# Reshaping a nanobody's interface with a DUF493 protein

The starting design was a 126-residue nanobody, modelled against a DUF493 domain-containing protein from Desulfovibrionaceae. Every structure and binding outcome described here was computed, not measured.

Target sequence: MLTDQALESLRKKLEECHEWPCRYMFKFIVPQEQSHQLCAVLDMMPACERASSSGKYVSITIEEKMSSPDEVVMIYQKASTVPGVLAL

Starting nanobody: DVQLVESGGGLVQAGGSLRVSCAASGRTSSINAVGWFRQAPGKEREFVAAIMWSGDLGYYADSVKGRFTISRDSAKNTVYLQMNSLKPEDTAVYYCAAPDKRRYYSYRDAEDYAYWGQGTQVTVSS

Structure prediction before any mutation:
Amino acid sequence: MLTDQALESLRKKLEECHEWPCRYMFKFIVPQEQSHQLCAVLDMMPACERASSSGKYVSITIEEKMSSPDEVVMIYQKASTVPGVLAL
Amino acid sequence: DVQLVESGGGLVQAGGSLRVSCAASGRTSSINAVGWFRQAPGKEREFVAAIMWSGDLGYYADSVKGRFTISRDSAKNTVYLQMNSLKPEDTAVYYCAAPDKRRYYSYRDAEDYAYWGQGTQVTVSS
Repeated sequence: MLTDQALESLRKKLEECHEWPCRYMFKFIVPQEQSHQLCAVLDMMPACERASSSGKYVSITIEEKMSSPDEVVMIYQKASTVPGVLAL
Repeated sequence: DVQLVESGGGLVQAGGSLRVSCAASGRTSSINAVGWFRQAPGKEREFVAAIMWSGDLGYYADSVKGRFTISRDSAKNTVYLQMNSLKPEDTAVYYCAAPDKRRYYSYRDAEDYAYWGQGTQVTVSS
């Protein structure tokens, strides 16, 4: 699980480095069997999906308008509930 | 290019149901998703629902969740929008659209869609 400290550090960097609202790009690596669950948990449709050469993992790219750093942090928190997800 | 043709619109009483269809033809390998949008008179075009061309998971606007179901028939290159429990505020021209898969896009944003159908009128009377 992501720590509160790591999330707060991310939130501060988002405030410093972005203007809001903005189009934010999420990139996740997830086991192939969990990709449907990731999209369902986030309620977000991928703009791009790409399987690894072995087929064991899927790279999922989502681009969405985000209104604030808090909204982005919430998406990472939701994603972290999916087994095996790695945020890039 | 891709051509999208809607059908199935009409007049229905509140509480009723209607299914609209979006048939895709041409270079369908150029798209990876289909979305439905609607536009009522005097309002901006708004997102209704979307589905990945190869997926079964539908994505919905909050105003239609639980009432509308998007689905696809890949053998027919057709996407359906089943609209149940219709309300007068659902009255609009319904458009199907598809993004160009070679670009990243936000599926809720109409301006990110490259291909559009002609629209089909749905009218819900009270």

Residues are numbered sequentially along each chain, with no antibody numbering scheme.

The binder sat over a target loop running from Asp43 to Pro46. Its Ala33, Ala50, Met52, Tyr59, Tyr105 and Tyr107 gathered around that loop's Met45, while its Leu57 lay against a nearby helix. Its CDR3 loop also reached across the target's strands, where the binder's Asp109, Glu111 and Asp112 formed salt bridges with the target's Arg23, Lys65 or both.

Each step changed the working design, meaning the best one so far, and was compared with it.

## CDR3 at Arg23 and the target loop

With D112S in the sequence, predicted affinity was far lower. The binder's Asp112 had formed a salt bridge with the target's Arg23, and the variant could not be placed reliably on the target. Serine is shorter and uncharged, so the loss of that charge pair was a likely cause. The starting design was retained.

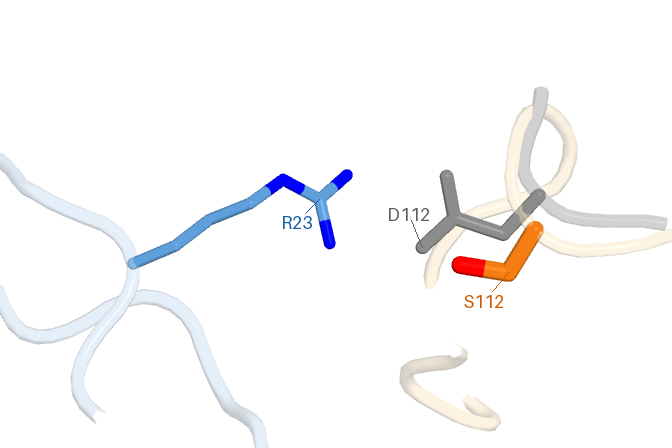
D112S beside the target's Arg23, with the variant laid onto the earlier pose, the old side chain in gray, the new one in orange and target residues in blue. Here and below, any dashes link polar atoms that lie close in one sampled model; only those that persist from model to model count as bonds in the text.

Swapping in Y107W left the nanobody about as good a binder in the prediction. Its Tyr107 had rested against the target's Met44, Met45 and Glu64 and hydrogen-bonded to the backbone of Asp43. Tryptophan kept the methionine contacts and formed a hydrogen bond with Glu64 instead. One large aromatic side chain with a hydrogen-bond donor apparently substituted for another, but without a gain, tyrosine stayed.

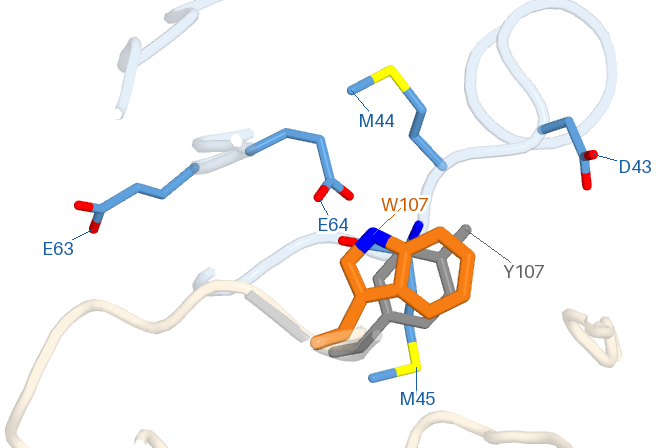
Y107W among the target's Asp43, Met44, Met45, Glu63 and Glu64.

For Y107L, the predicted outcome was a large loss of affinity. No dependable binding arrangement emerged to replace the one in which the binder's tyrosine covered the target's methionines. Leucine is hydrophobic too, but it lacks the broad ring and the donor group that tyrosine and tryptophan share, and either might have mattered.

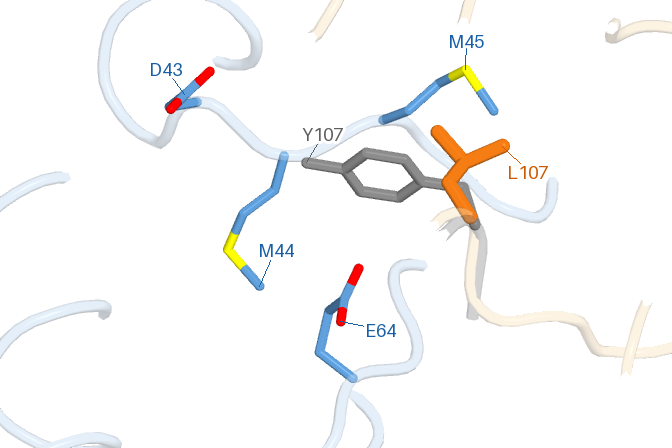
Y107L, laid onto the earlier pose, near the target's Asp43, Met44, Met45 and Glu64.

Y107I brought a steep decrease in computed binding. Like leucine, isoleucine could not supply the tyrosine's hydrogen bond to the target's Asp43 backbone, and the complex was again uncertain. Together, the three substitutions suggested that hydrophobicity alone was not enough here.

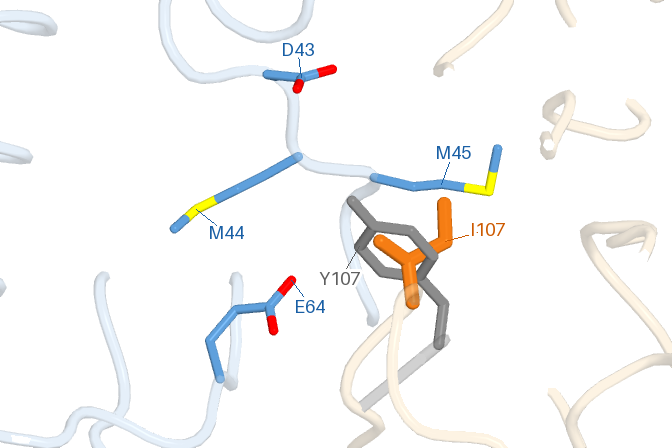
Y107I with the target's Asp43, Met44, Met45 and Glu64.

## The helix and the strand face

Once L57I was made, the binder was predicted to grip more loosely. Its Leu57, in CDR2, had lain against His36, Cys39 and Ala40 of the target helix, whereas the variant had no trustworthy placement. Isoleucine has the same atoms as leucine but branches closer to the backbone, so this contact may have depended on shape. Leucine stayed.

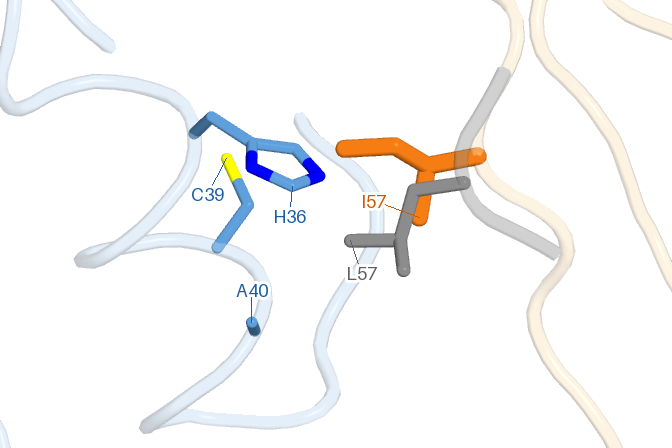
L57I against the target's His36, Cys39 and Ala40.

Under D112N, modelled binding was much worse. Asparagine nearly matches aspartate in size and can still form hydrogen bonds, but it cannot make a salt bridge with the target's Arg23. The variant found no convincing position on the target, which pointed to the negative charge as the important feature of the binder's Asp112.

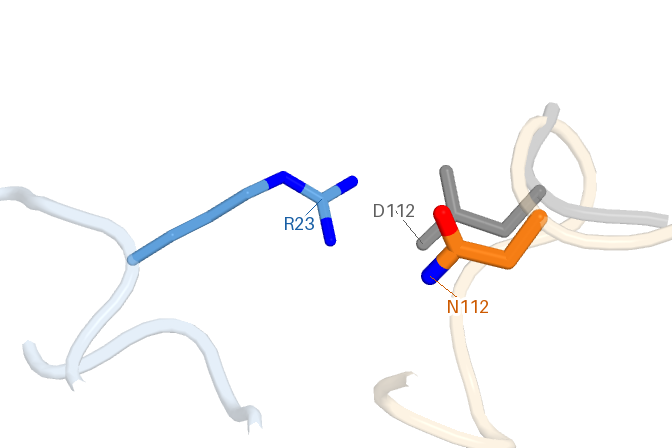
D112N, laid onto the earlier pose, beside the target's Arg23.

With S106T in place, expected affinity was higher. The binder's Ser106 had touched the target's Glu64 and hydrogen-bonded to it. Threonine still lay against Glu64 but bonded to Arg23 and the backbone of Glu63, while the neighbouring binder residue Tyr107 lost its Glu64 contact. The added methyl group may have oriented the hydroxyl more favorably on this polar surface. This variant became the working design.

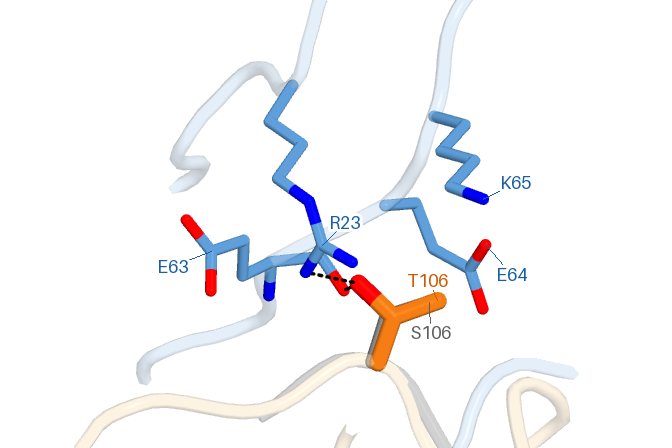
S106T among the target's Arg23, Glu63, Glu64 and Lys65.

Swapping in T106I gave a far weaker predicted binder. Isoleucine branches as threonine does, but it is larger and has no hydroxyl for the hydrogen bonds to the target's Arg23 and Glu63. No reliable complex was obtained. A greasy side chain among these charged residues was probably a poor fit, and threonine remained.

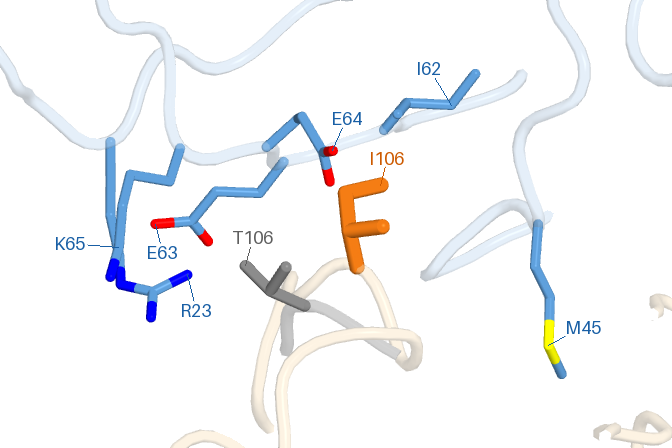
T106I near the target's Arg23, Met45, Glu63, Glu64 and Lys65.

The prediction for Y104I was a gain of affinity. In the working design, the binder's Tyr104 had contacted the target's Met25 and Thr61. Isoleucine kept Met25 and met Ala47 and Glu63 in place of Thr61.

Nearby, the binder's Thr106 shifted its hydrogen bond from the backbone of Glu63 to the side chain. The binder's Asp112 also came close to that glutamate, a pairing of like charges. A more compact hydrophobic residue may have let CDR3 settle better on the strands despite that repulsion. The change was carried forward alongside S106T.

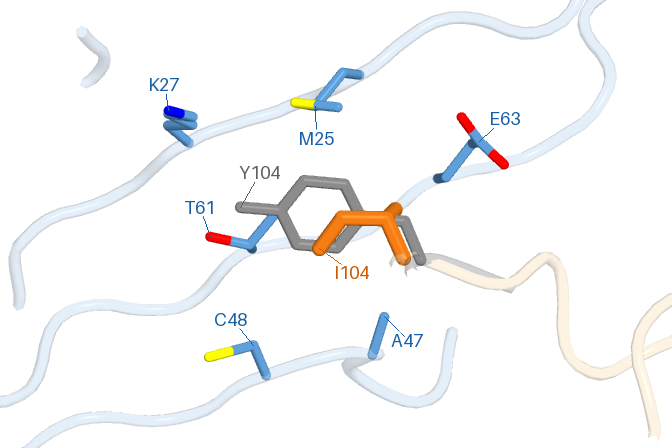
Y104I with the target's Met25, Ala47, Cys48, Thr61 and Glu63.

D112G produced a sharp decrease in predicted binding. Glycine removed the charge near the target's Glu63, but also the side chain that paired with Arg23, and the binder's placement became uncertain. The salt bridge seemed to be worth more than relief from the repulsion, although glycine's flexibility could have added to the loss. Aspartate was kept.

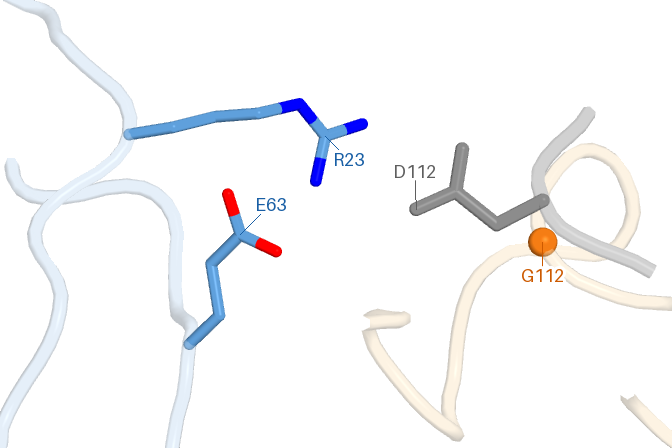
D112G near the target's Arg23 and Glu63.

## CDR2 around Met45

Once Y59W was made, the modelled grip was much looser. The binder's Tyr59 had lain along the target's Asp43, Met44 and Met45, and the tryptophan variant gave no dependable arrangement. Its larger ring may not have fitted against this loop. The exchange tolerated at binder position 107 was therefore no guide to position 59.

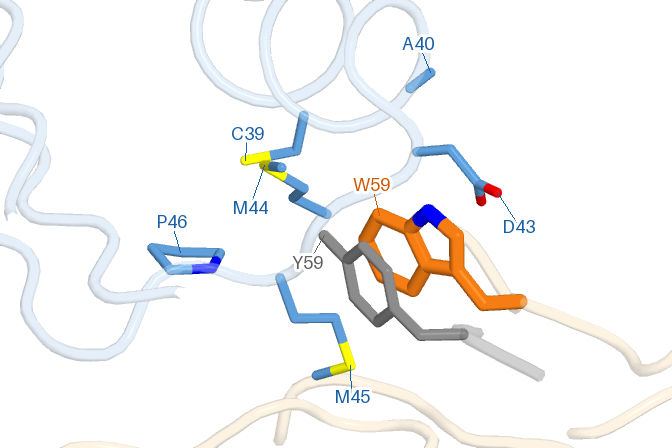
Y59W beside the target's Cys39, Asp43, Met44, Met45 and Pro46.

Under I51Y, computed binding was far worse. The binder's Ile51 had only grazed the target's Met45, so lost contacts did not explain why the variant could not be placed with confidence. This position usually points into a nanobody's own core, where tyrosine might have disturbed the support for CDR2. The change was dropped.

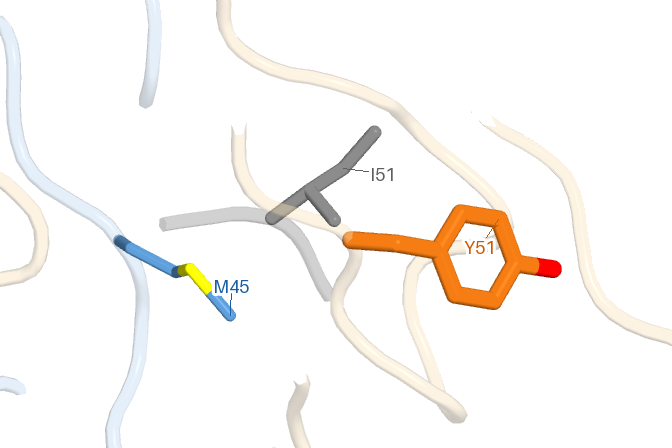
I51Y with the target's Met45.

With I31L/M52R in the sequence, predicted affinity rose. Binder position 31, in CDR1, made no consistent target contact with either side chain. At position 52, methionine had rested on the target's Met45 and Pro46. Arginine preserved those contacts, hydrogen-bonded to the Pro46 backbone and reached Glu49 to form a salt bridge. Elsewhere, the binder's Ile104 gained contact with the target's Thr61, and its Arg108 paired with the target's Glu64.

Arginine's long hydrocarbon stem and charged tip plausibly suited a hydrophobic patch with an acidic edge. Neither change was tested alone, however, so the gain belonged to the pair, and both entered the working design.

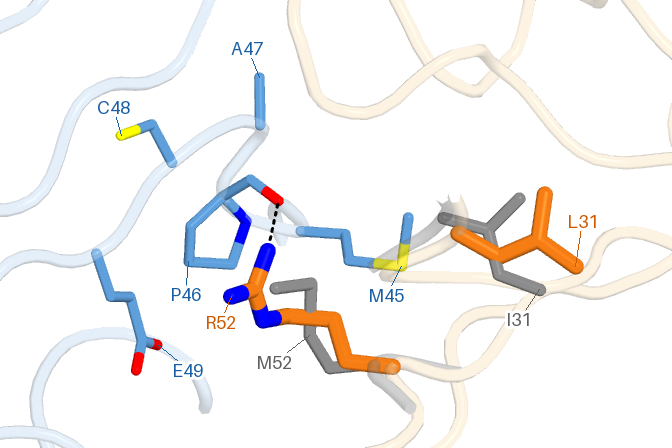
I31L/M52R with the target's Met45, Pro46, Ala47, Cys48 and Glu49.

Swapping in R52N/Y59N left a much weaker binder in the prediction. The first asparagine lacked arginine's reach and charge for the target's Glu49, and the second lacked the ring that had lain along Asp43, Met44 and Met45. The resulting complex was too uncertain to interpret. Less cover over Met45 was a plausible cause, but the two effects could not be separated, and neither change was kept.

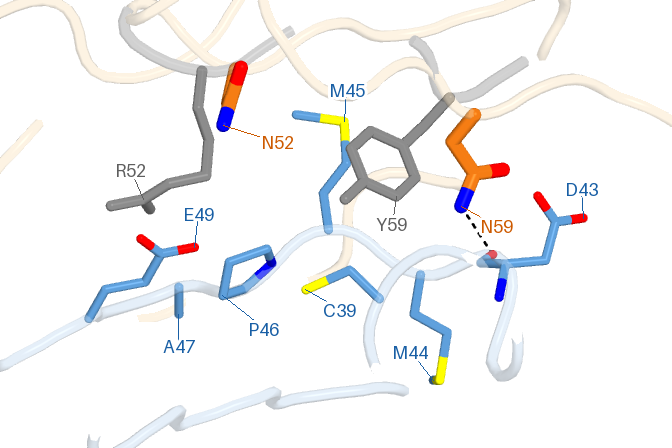
R52N/Y59N near the target's Asp43, Met44, Met45, Pro46 and Glu49.

## CDR2 and CDR3 across the site

For S54D/T106S, the predicted result was a large loss of affinity. The binder's Ser54 had only brushed the target's Glu49, and aspartate made no lasting contact. Restoring serine at binder position 106 traded the hydrogen bonds to the target's Arg23 and Glu63 for contact and a hydrogen bond with Glu64. The binder's Ile104 also lost the target's Thr61, and its Asp112 moved away from Glu63.

Undoing the earlier S106T gain probably contributed, and a new negative charge near Glu49 may have done so too. The working design stood.

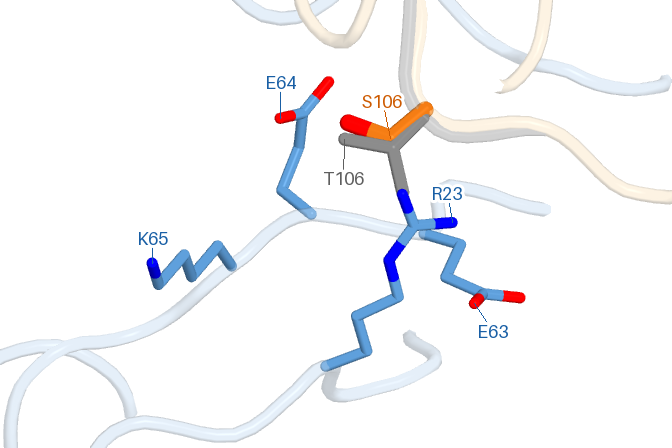
T106S, from the S54D/T106S pair, with the target's Arg23, Glu63, Glu64 and Lys65.

R52A/Y59F caused a large decrease in expected binding, and the variant had no credible placement. Alanine removed most of the binder side chain that had spanned the target's Met45, Pro46 and Glu49. Phenylalanine kept the ring at position 59 and removed only its hydroxyl. The arginine was the more obvious loss, but this pair could not show whether phenylalanine alone was tolerable. Both changes were discarded.

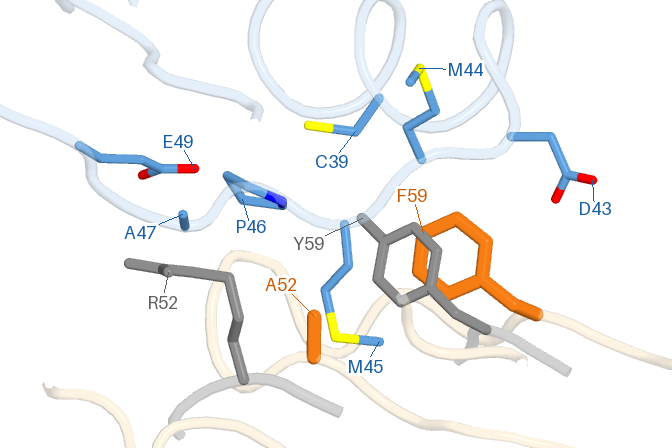
R52A/Y59F near the target's Asp43, Met44, Met45, Pro46 and Glu49.

Once D112T was made, the binder was predicted to hold on far more loosely. Threonine made no sustained target contact, so both the Arg23 salt bridge and the close approach to Glu63 disappeared. More distant contacts went too: the binder's Asn32 lost its hydrogen bond to the target's Ala47 backbone, its Arg52 lost the bridge to Glu49, and its Ile104 lost Thr61. This suggested that Asp112 helped to position the whole binder, and it was retained.

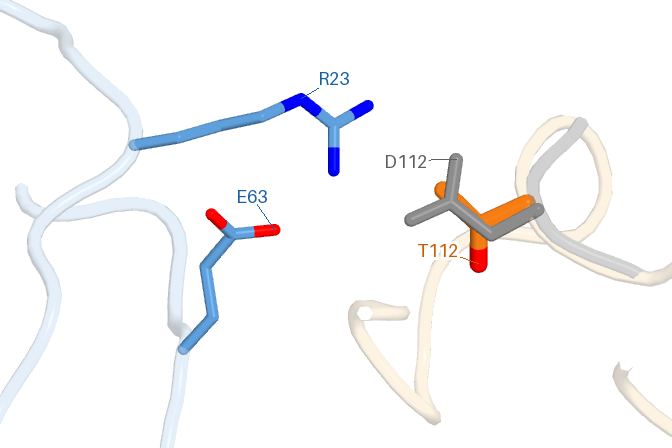
D112T beside the target's Arg23 and Glu63.

Under Y59W/Y107L, modelled binding was far worse. The pair replaced two binder tyrosines that had contacted the target's Met44 and Met45, and no reliable arrangement was found. Each change had already caused a large predicted loss alone. Enlarging one side chain while shrinking the other gave no sign of compensation, so both tyrosines stayed.

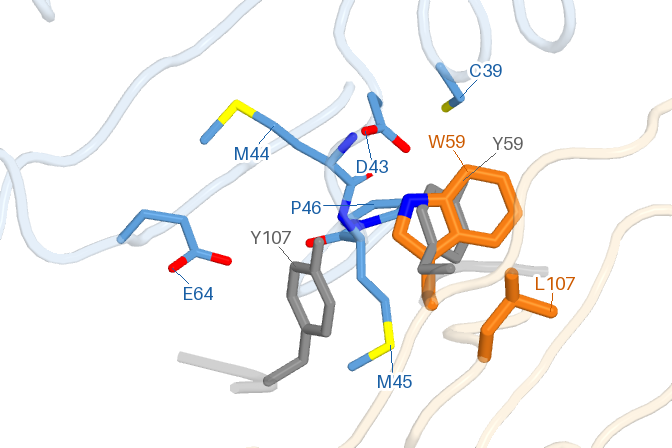
Y59W/Y107L around the target's Asp43, Met44, Met45, Pro46 and Glu64.

## The overall best design

The best design carried I31L/M52R/Y104I/S106T. It was predicted to bind far better than the start, although its modelled interface was only moderately confident.

Final nanobody: DVQLVESGGGLVQAGGSLRVSCAASGRTSSLNAVGWFRQAPGKEREFVAAIRWSGDLGYYADSVKGRFTISRDSAKNTVYLQMNSLKPEDTAVYYCAAPDKRRIYTYRDAEDYAYWGQGTQVTVSS

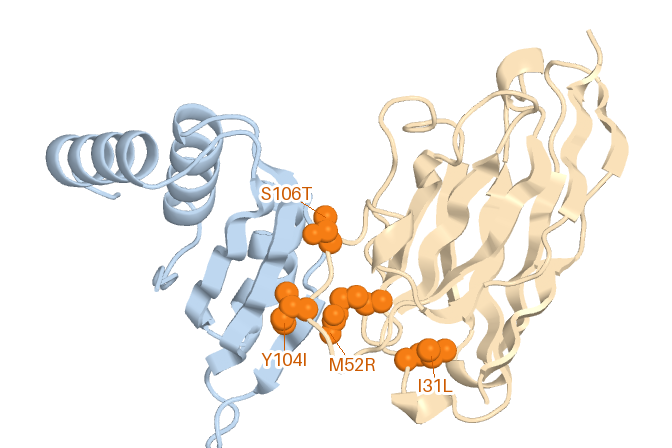
The whole final complex, with the target in pale blue, the binder in pale orange and the side chains that differ from the start as orange spheres.

## What this target wants from a binder

The predictions favored close cover of the target's Met44 and Met45, with tyrosine at binder position 59 and tyrosine or tryptophan at 107. Leucine suited position 57 against the helix. Arginine at 52, introduced together with Leu31, linked the hydrophobic patch to the target's Glu49.

On the strands, they favored a compact hydrophobic isoleucine at binder position 104, over the target's Met25 and Ala47. They also favored threonine's hydroxyl at 106, between the target's Arg23 and Glu63, and a negative charge at 112 to pair with Arg23. Salt bridges from the binder's Asp109 to the target's Arg23 and Lys65, and from its own framework Lys65 to the target's Asp43, were present in both the starting and final designs but were never tested.

The predictions argued against neutral residues at binder position 112, aliphatic ones at 107, isoleucine at 57 or 106, and extra bulk at 51 or 59.